# Mutations in a minibinder against a peptidase A2 domain-containing protein

The target is a bacterial peptidase A2 domain-containing protein.

Target sequence: MPIRFPYLPLFGTSGETFLAPLLPLELCLATANPVSTHGLLDSGATVNVMPYSLGIRLGADWKTQSPSVRLTGNLAAHDARALIVEAHIAAMEPVPLIFAWSESDDVPLLLGQVNFFQQFDVSFHGARLQFELDHARP

Starting binder sequence: MEERIYRFRNRAVVLIVLDLSNDPRRAIRDLERHLRRRFPGFTFDIELDDGVLRPRARSNDGNYRVPTDILEDEDGNPILIFVFRRLDGRRVRF

Predicted complex (target, then binder):
């Protein structure tokens, strides 16, 4: 039942490259064309976070999007607004994900506690550079 | 009180921004009354314990699961999140 994924390259802010648990997924708003992308699995992130340009590609309208969402830490420098999208991951049942849609493109697409890890169990096998994904059990 | 609803197949996400700055107990009672009117067939328990909100919801007929979460808006107001999942797989109708 669990689906296995390899770690993939991610560039750091200083130009370094490292392998990270990047999840391929397809996102869409109900009426828009799907966008294929990767999200960084980050159990230390309080909320899912989406860069500005990705929300625009999905067809969201910044001016009317509400409510605002407060981000913390390095992400707090920019306004964010709640954006709910469908997520399609491999052959699993599609689920709604709630993102703090940031006004900045300096943030990666993050999958965090609210609400990715409430819906999915993740096993990180760092020594093998792989992770496994399964539906969370209540 | 601000409310947003997103419907997706057998699921729905409801976001509610709640203002607790003046009278938190009244705000919670008003919210529970609103939720009962808006979502008949569900039971809502919104606890405020030592400054921590704990929203809970369940369907009275057992046909939904309703996990909950909390975020904050830019002013620090709680954003309550109710994620409805209809267990028979049929489309949400509210």
């Amino acid at each position: 039942m669990p689906i296995r994924f390899p770690y993939l390259p991610l560039f750091g802010t200083s130009g370094e490259t490292f392998l990270a648990p990047l999840l391929p997924l397809e996102l869409c708003l109900a009426t828009a064309n799907p966008v294929s992308t990767h999200g960084l699995l980050d159990s230390g992130a309080t909320v899912n976070v989406m860069p500005y340009s990705l929300g625009i590609r999905l067809g969201a309208d910044w001016k009317t999007q509400s409510p605002s969402v407060r981000l913390t830490g390095n992400l707090a420098a920019h306004d964010a607004r709640a954006l709910i999208v469908e997520a399609h991951i491999a052959a699993m049942e599609p689920v709604p994900l709630i993102f703090a849609w940031s006004e900045s493109d300096d943030v990666p697409l993050l999958l965090g506690q609210v609400n990715f890890f409430q819906q999915f169990d993740v096993s990180f096998h760092g020594a093998r550079l792989q992770f496994e994904l399964d539906h969370a059990r209540p | 009180m601000e409310e947003r609803i997103y419907r997706f197949r057998n699921r729905a996400v409801v976001l509610i921004v709640l203002d607790l700055s003046n009278d938190p107990r009244r705000a919670i009672r008003d919210l529970e009354r609103h939720l009962r009117r808006r979502f008949p067939g569900f039971t809502f328990d919104i606890e405020l314990d030592d400054g921590v909100l704990r929203p809970r919801a369940r369907s009275n007929d057992g046909n939904y699961r309703v996990p909950t979460d909390i975020l904050e808006d830019e002013d620090g107001n709680p954003i309550l999140i109710f994620v409805f999942r209809r267990l028979d797989g049929r489309r949400v109708r509210f």

All structures here are computed rather than measured, so every effect on binding is a prediction.

## R to Q at position 4, Y to F at position 6, V to Y at position 13

In the starting binder, the first baseline, R4 hydrogen-bonds to target S66, Y6 touches target I84, and V13 lies against target I84, P96 and I98. The predicted effect of the three mutations is negative, and they are dropped. Binder Y13 gains a hydrogen bond to target Q119, but neighboring R11 and L15 each lose some packing, possibly through crowding by the new ring.

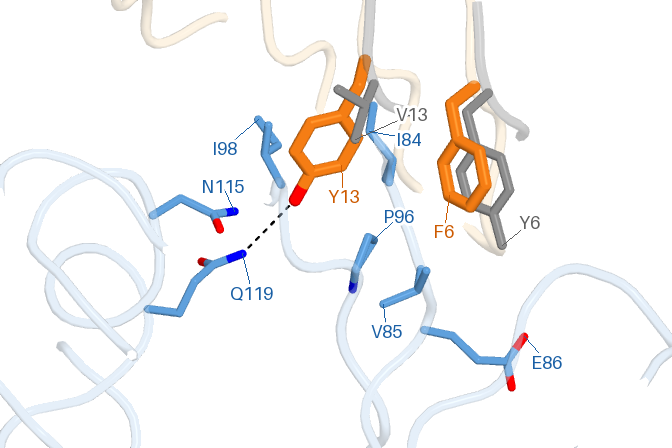
V to Y at position 13 and Y to F at position 6 near target I84, P96 and Q119, with old side chains gray, new ones orange and target residues blue. Each close-up shows one of several predicted models, with close polar atoms joined by dashes; the text counts only contacts that most of the models share.

## P to R at position 67

Binder P67 has no stable contact with the target. With arginine there, predicted binding is essentially unchanged, and the baseline stands. R67 hydrogen-bonds to the backbone of target Q118, to no evident benefit.

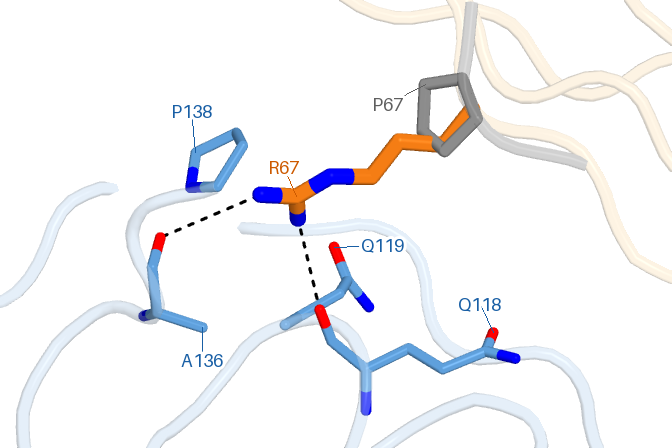
P to R at position 67 near target Q118 and Q119.

## E to D at position 74

Binder E74, in a loop, packs and forms a backbone hydrogen bond with target S68, close to the like-charged target D79. The predicted effect is neutral, so E74 stays. D74 adds a backbone bond to target R70 but presumably preserves any charge repulsion.

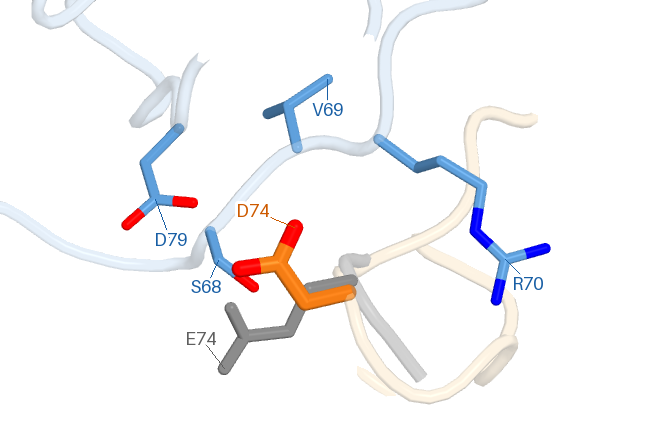
E to D at position 74 near target S68, R70 and D79.

## D to Y at position 69, I to Q at position 70, E to P at position 74

Binder D69 touches target V114 and hydrogen-bonds to target Q118, I70 has no lasting contact, and E74 sits near target D79. This mutant is predicted to boost binding and becomes the baseline. Y69 lies against target I98, N115 and Q118, Q70 grazes target V114, and P74 rests on target S68 and V69. Broader aromatic packing and removal of a repelling charge may both help, though neither is isolated.

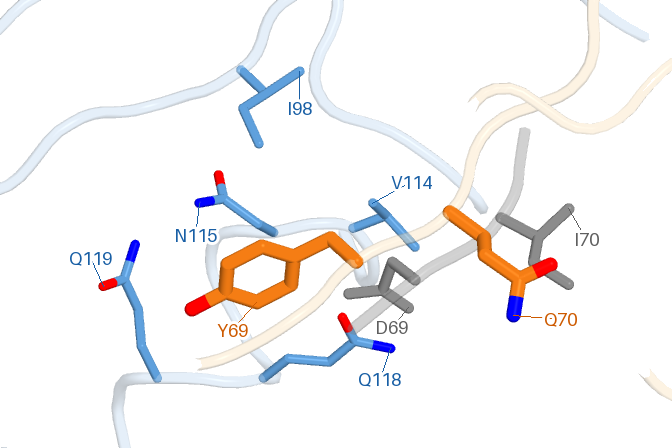
D to Y at position 69 and I to Q at position 70 near target I98, V114 and Q118.

## F to Q at position 8, L to I at position 71, E to N at position 72

Binder F8 covers target I84, V85 and E86, while L71 meets target V47, V69 and V114. E72 pairs with target R70 through a backbone hydrogen bond and a salt bridge. Predicted binding is weaker, and the mutant is set aside. I71 keeps the same partners, but Q8 touches only target E86 and N72 lacks the salt bridge; either loss could contribute.

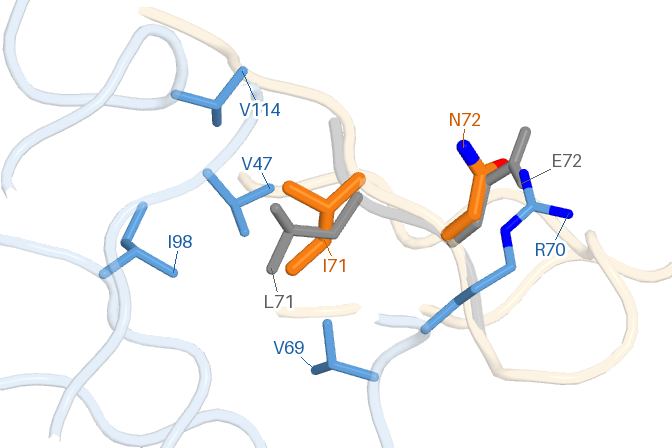
L to I at position 71 and E to N at position 72 near target V47, V69 and R70.

## S to D at position 59, Y to F at position 69, Q to T at position 70

Binder S59 makes no steady contact, Y69 meets target I98, N115 and Q118, and Q70 brushes target V114. The combination is predicted to diminish binding and is discarded. F69 retains the packing, while D59 and T70 add no contacts. The missing hydroxyl may matter, as may hydrogen bonds lost at binder R4 and Y6.

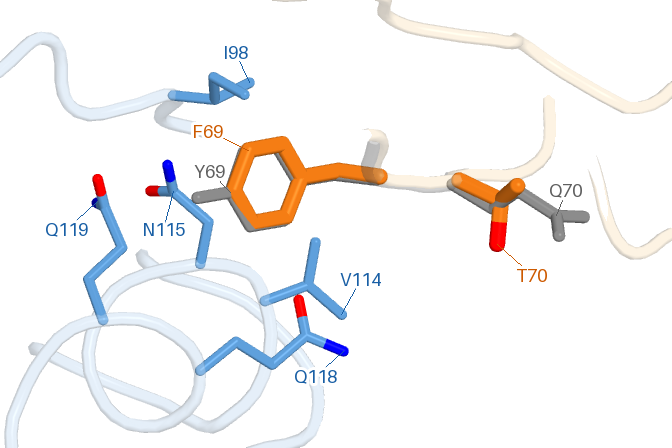
Y to F at position 69 and Q to T at position 70 near target I98, N115 and Q118.

## R to N at position 4, F to W at position 8, E to K at position 72

Binder R4 hydrogen-bonds to target S66, F8 covers target I84 to E86, and E72 pairs with target R70. Predicted binding holds level, leaving the baseline in place. N4 still bonds to target S66, and K72 keeps the backbone pairing without the salt bridge. W8 adds packing with target P96 and a hydrogen bond to target E86, perhaps offsetting the charge reversal.

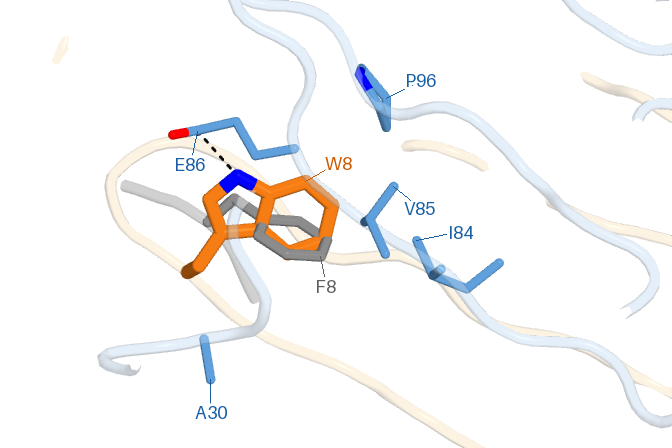
F to W at position 8 near target I84, E86 and P96.

## L to M at position 71, E to Y at position 72, D to Y at position 73

Binder L71 contacts target V47, V69 and V114, E72 pairs with target R70, and D73 skims target S68 to R70. The predicted effect is negative, so none is kept. M71 trades target V114 for A100, Y72 loses the salt bridge, and Y73 meets target P67 and S68. The added packing apparently cannot repay the losses, which include hydrogen bonds from binder R4 and Y6.

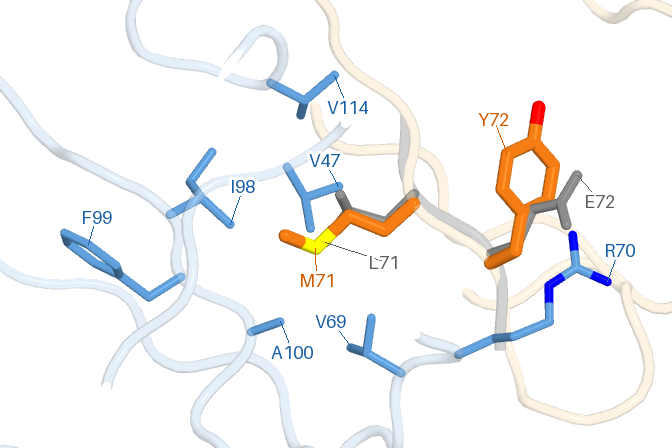
L to M at position 71 and E to Y at position 72 near target V47, R70 and A100.

## L to F at position 15, Q to I at position 70, P to R at position 74

Binder L15 rests on target P67 and I84, Q70 grazes target V114, and P74 touches target S68 and V69. Predicted binding is much weaker, and the baseline stands. F15 additionally reaches target A82 and I98, I70 remains peripheral, and R74 loses target V69. Crowding by the ring or a loop loosened without proline could be responsible.

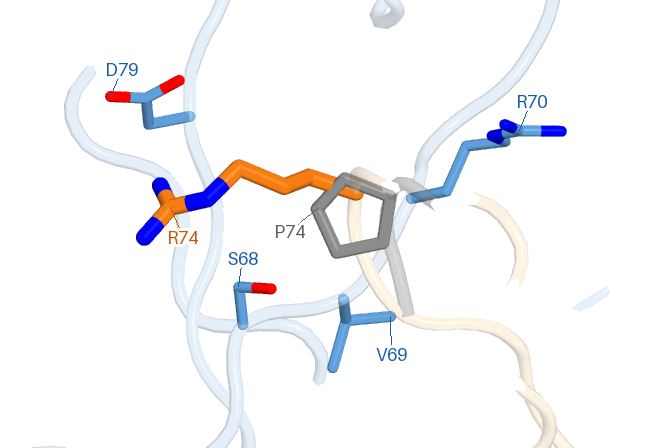
P to R at position 74 near target S68, V69 and D79.

## V to E at position 83

Binder V83 makes only glancing contact with target P96. The mutation leaves predicted binding about the same and is not adopted. E83 lightly touches target N115 and Q119. Binder R11 gains a bond to target Q119 but loses those to target E93 and P94, possibly an even exchange.

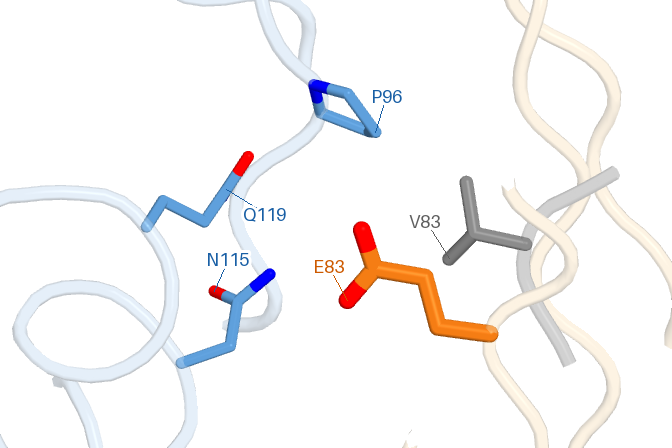
V to E at position 83 near target P96, N115 and Q119.

## L to I at position 15, Y to H at position 69, I to R at position 79

Binder L15 and I79 both touch target P67, L15 also meets target I84, and Y69 covers target I98, N115 and Q118. The predicted effect is strongly negative, and the mutant is dropped. It cannot be placed reliably on the target, so its contacts are unknown. Introducing a charge at a nonpolar contact is one plausible cause.

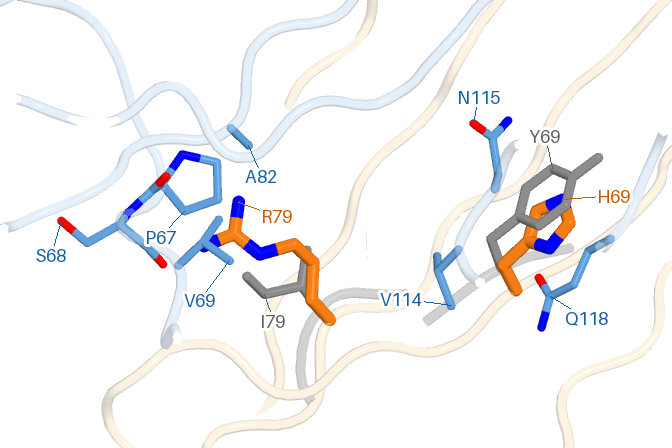
Y to H at position 69 and I to R at position 79, overlaid on the baseline's pose near target P67, V114 and Q118.

## P to R at position 67

Binder P67 still lacks a steady partner in the baseline carrying Y69. Predicted binding hardly moves, so proline stays. R67 again bonds to the backbone of target Q118, and Y69 picks up target V114, without apparent gain.

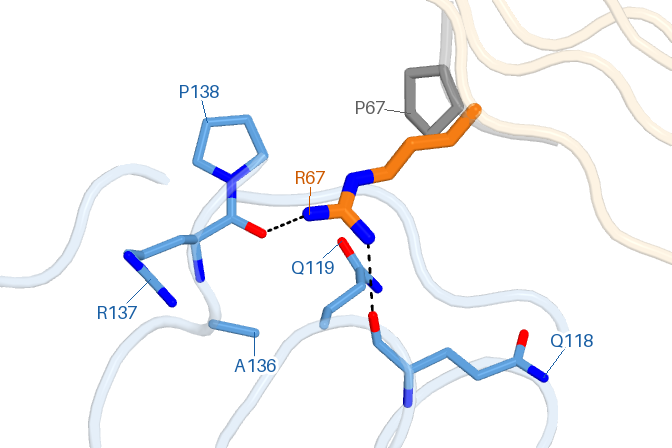
P to R at position 67 near target Q118, Q119 and P138.

## L to I at position 80, V to E at position 83, R to H at position 85

Binder L80 has no stable contact, while V83 and R85 only brush target P96 and E93, respectively. Predicted binding is stronger, and all three mutations enter the baseline. E83 hydrogen-bonds to target Q119, and binder R9 forms a salt bridge with target E86. Since E83 alone is neutral, I80 or H85 probably contributes indirectly, as neither steadily touches the target.

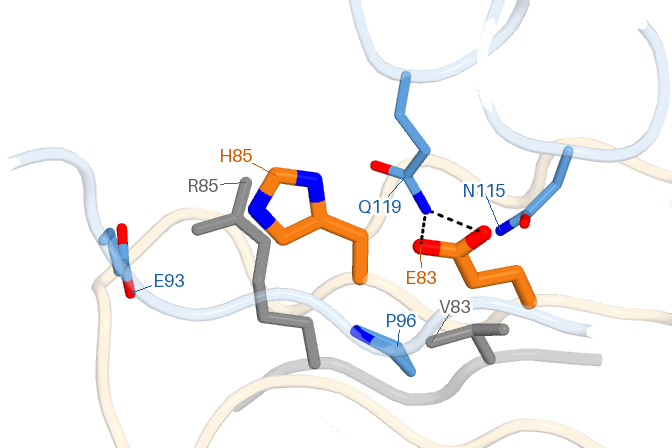
V to E at position 83 and R to H at position 85 near target E93, P96 and Q119.

## L to M at position 15, R to N at position 65, L to M at position 71

Binder L15 contacts target P67 and I84, R65 touches target P138, and L71 meets target V47, V69 and V114. No clear change in binding is predicted, and the baseline is retained. M15 adds target A82, N65 disengages, and M71 exchanges target V114 for A100. Flexible, nonpolar methionine seems a tolerable substitute for leucine.

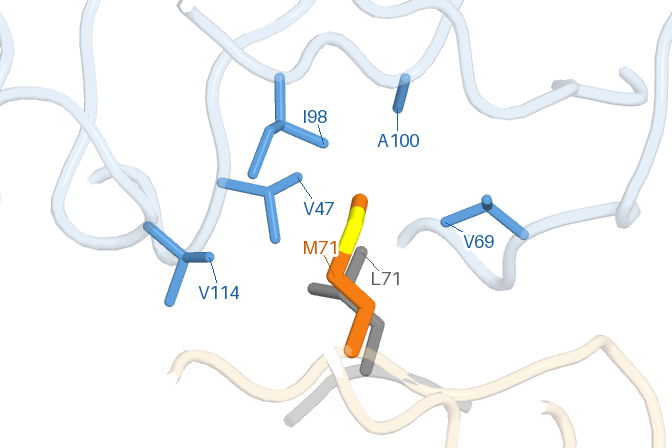
L to M at position 71 near target V47, V69, A100 and V114.

## E to T at position 2, E to Y at position 72, D to W at position 73

Binder E2 hydrogen-bonds to target S66, E72 pairs with target R70, and D73 skims target S68 to R70. These mutations are predicted to diminish binding greatly and are discarded. T2 loses its contact and Y72 the salt bridge, while W73 lies on target P67 and S68. As before, an aromatic pair appears to replace the acids at 72 and 73 poorly.

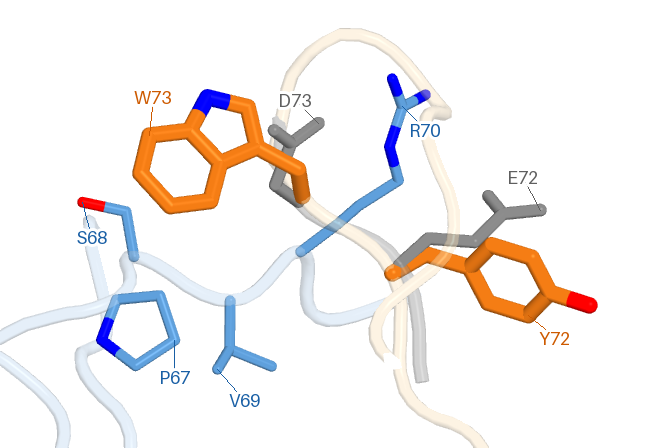
D to W at position 73 and E to Y at position 72 near target P67, S68 and R70.

## P to R at position 67

Binder P67 remains without a stable contact in the baseline carrying I80, E83 and H85. The predicted effect is positive, and R67 joins the baseline. It now lies against target Q119 instead of bonding to target Q118. Binder E83 may hold that glutamine in place or balance the arginine's charge, which would explain the earlier neutral results.

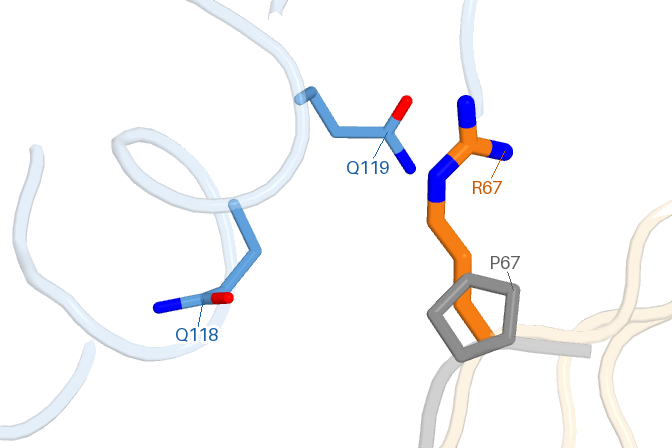
P to R at position 67 beside target Q118 and Q119.

## F to Y at position 8, Y to F at position 69, E to V at position 83

Binder F8 covers target I84, E86 and P96, while Y69 and E83 both hydrogen-bond to target Q119. Predicted binding is far weaker, so the mutant is rejected. Neither F69 nor V83 can make those bonds, and binder R11 and R67 also lose target Q119. Collapse of this network is a likely cause, although Y8 also shifts toward target A30 and T31.

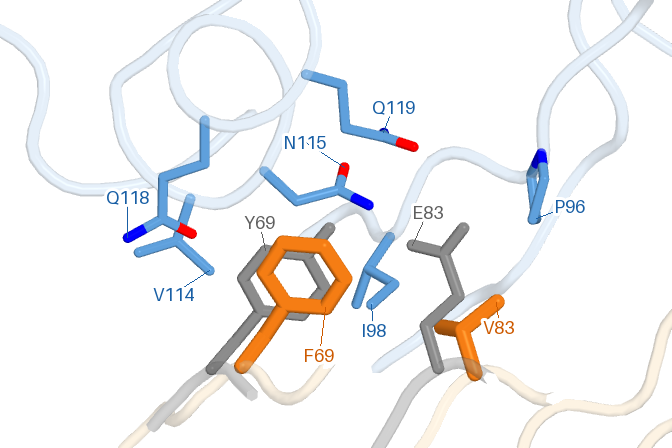
Y to F at position 69 and E to V at position 83 near target P96, I98 and Q119.

## R to Y at position 4

Binder R4 both touches and hydrogen-bonds to target S66. The predicted effect is negligible, and arginine stays. Y4 rests on target S66 and P67, suggesting that packing can stand in for the hydrogen bond.

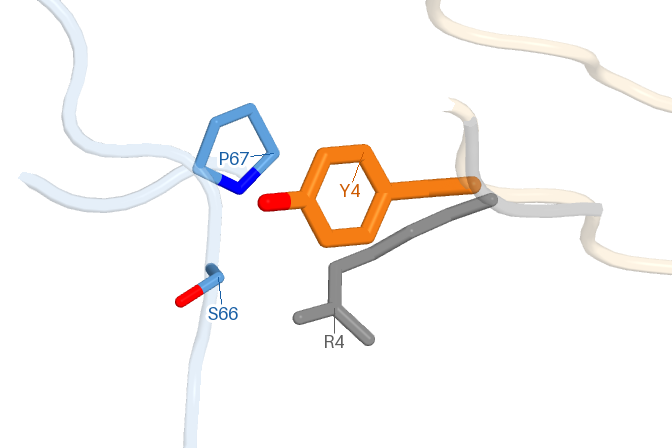
R to Y at position 4 near target S66 and P67.

## Y to I at position 6, D to W at position 75, E to Y at position 83

Binder Y6 touches target I84, D75 grazes target R70, and E83 engages target P96 and Q119. The mutant is predicted to diminish binding sharply and is not kept. I6 and W75 retain their partners, and Y83 bonds to target Q119 and the target P96 backbone. However, binder R11 and R67 lose target Q119, perhaps displaced by the bulky, uncharged ring, and R4 loses its bond to target S66.

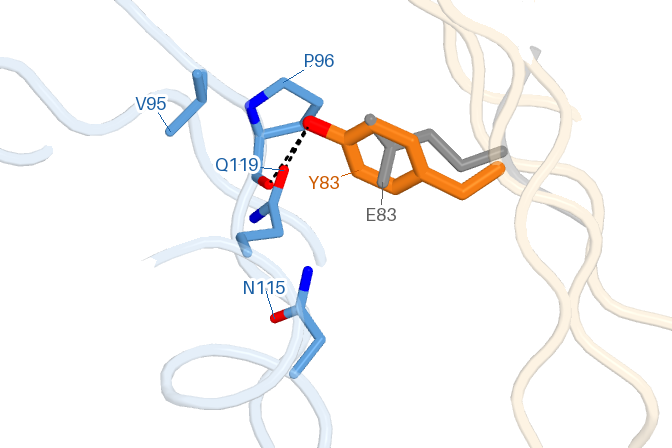
E to Y at position 83 near target P96, N115 and Q119.

## The resulting design

The best design carries R67, Y69, Q70, P74, I80, E83 and H85. Its predicted binding is much stronger than that of the starting binder, and its interface is modeled with confidence.

Final sequence: MEERIYRFRNRAVVLIVLDLSNDPRRAIRDLERHLRRRFPGFTFDIELDDGVLRPRARSNDGNYRVRTYQLEDPDGNPIIIFEFHRLDGRRVRF

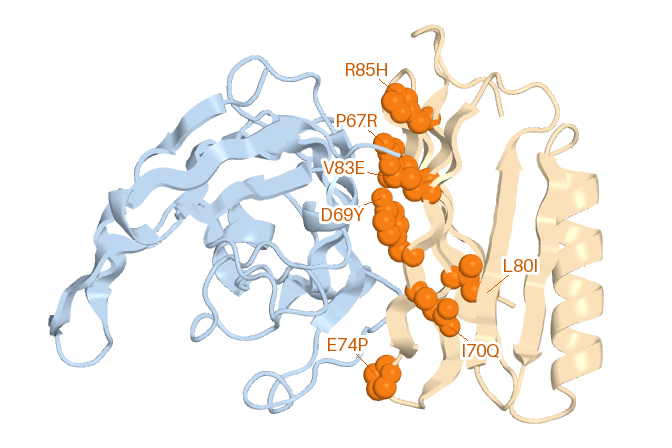
The final complex, with the target pale blue, the binder pale orange and side chains that differ from the start as orange spheres.

## What the target wants from a binder

The predictions favor a polar network around target Q119, with hydrogen bonds from binder R11, Y69 and E83 and packing from R67. Tyrosine appears to suit position 69 because its ring also covers target I98, V114, N115 and Q118. The network seems to depend on context, since R67 and E83 are each neutral when first introduced alone.

The favored designs also match nonpolar target surfaces with aromatic side chains at binder positions 6 and 8 and aliphatic ones at 13, 15, 17, 71, 79 and 81. They pair binder E72 with target R70 and place uncharged proline at 74. Position 4 appears tolerant, and the salt bridge at 72 is dispensable in one combination.

The predictions disfavor mutants with rings at 13 or 15, an aromatic pair at 72 and 73, arginine at 79, or replacements for Y69 and E83. These warnings come from combined mutations, so individual blame is uncertain. Overall, they favor preserving neighboring interactions over adding contacts through bulk alone.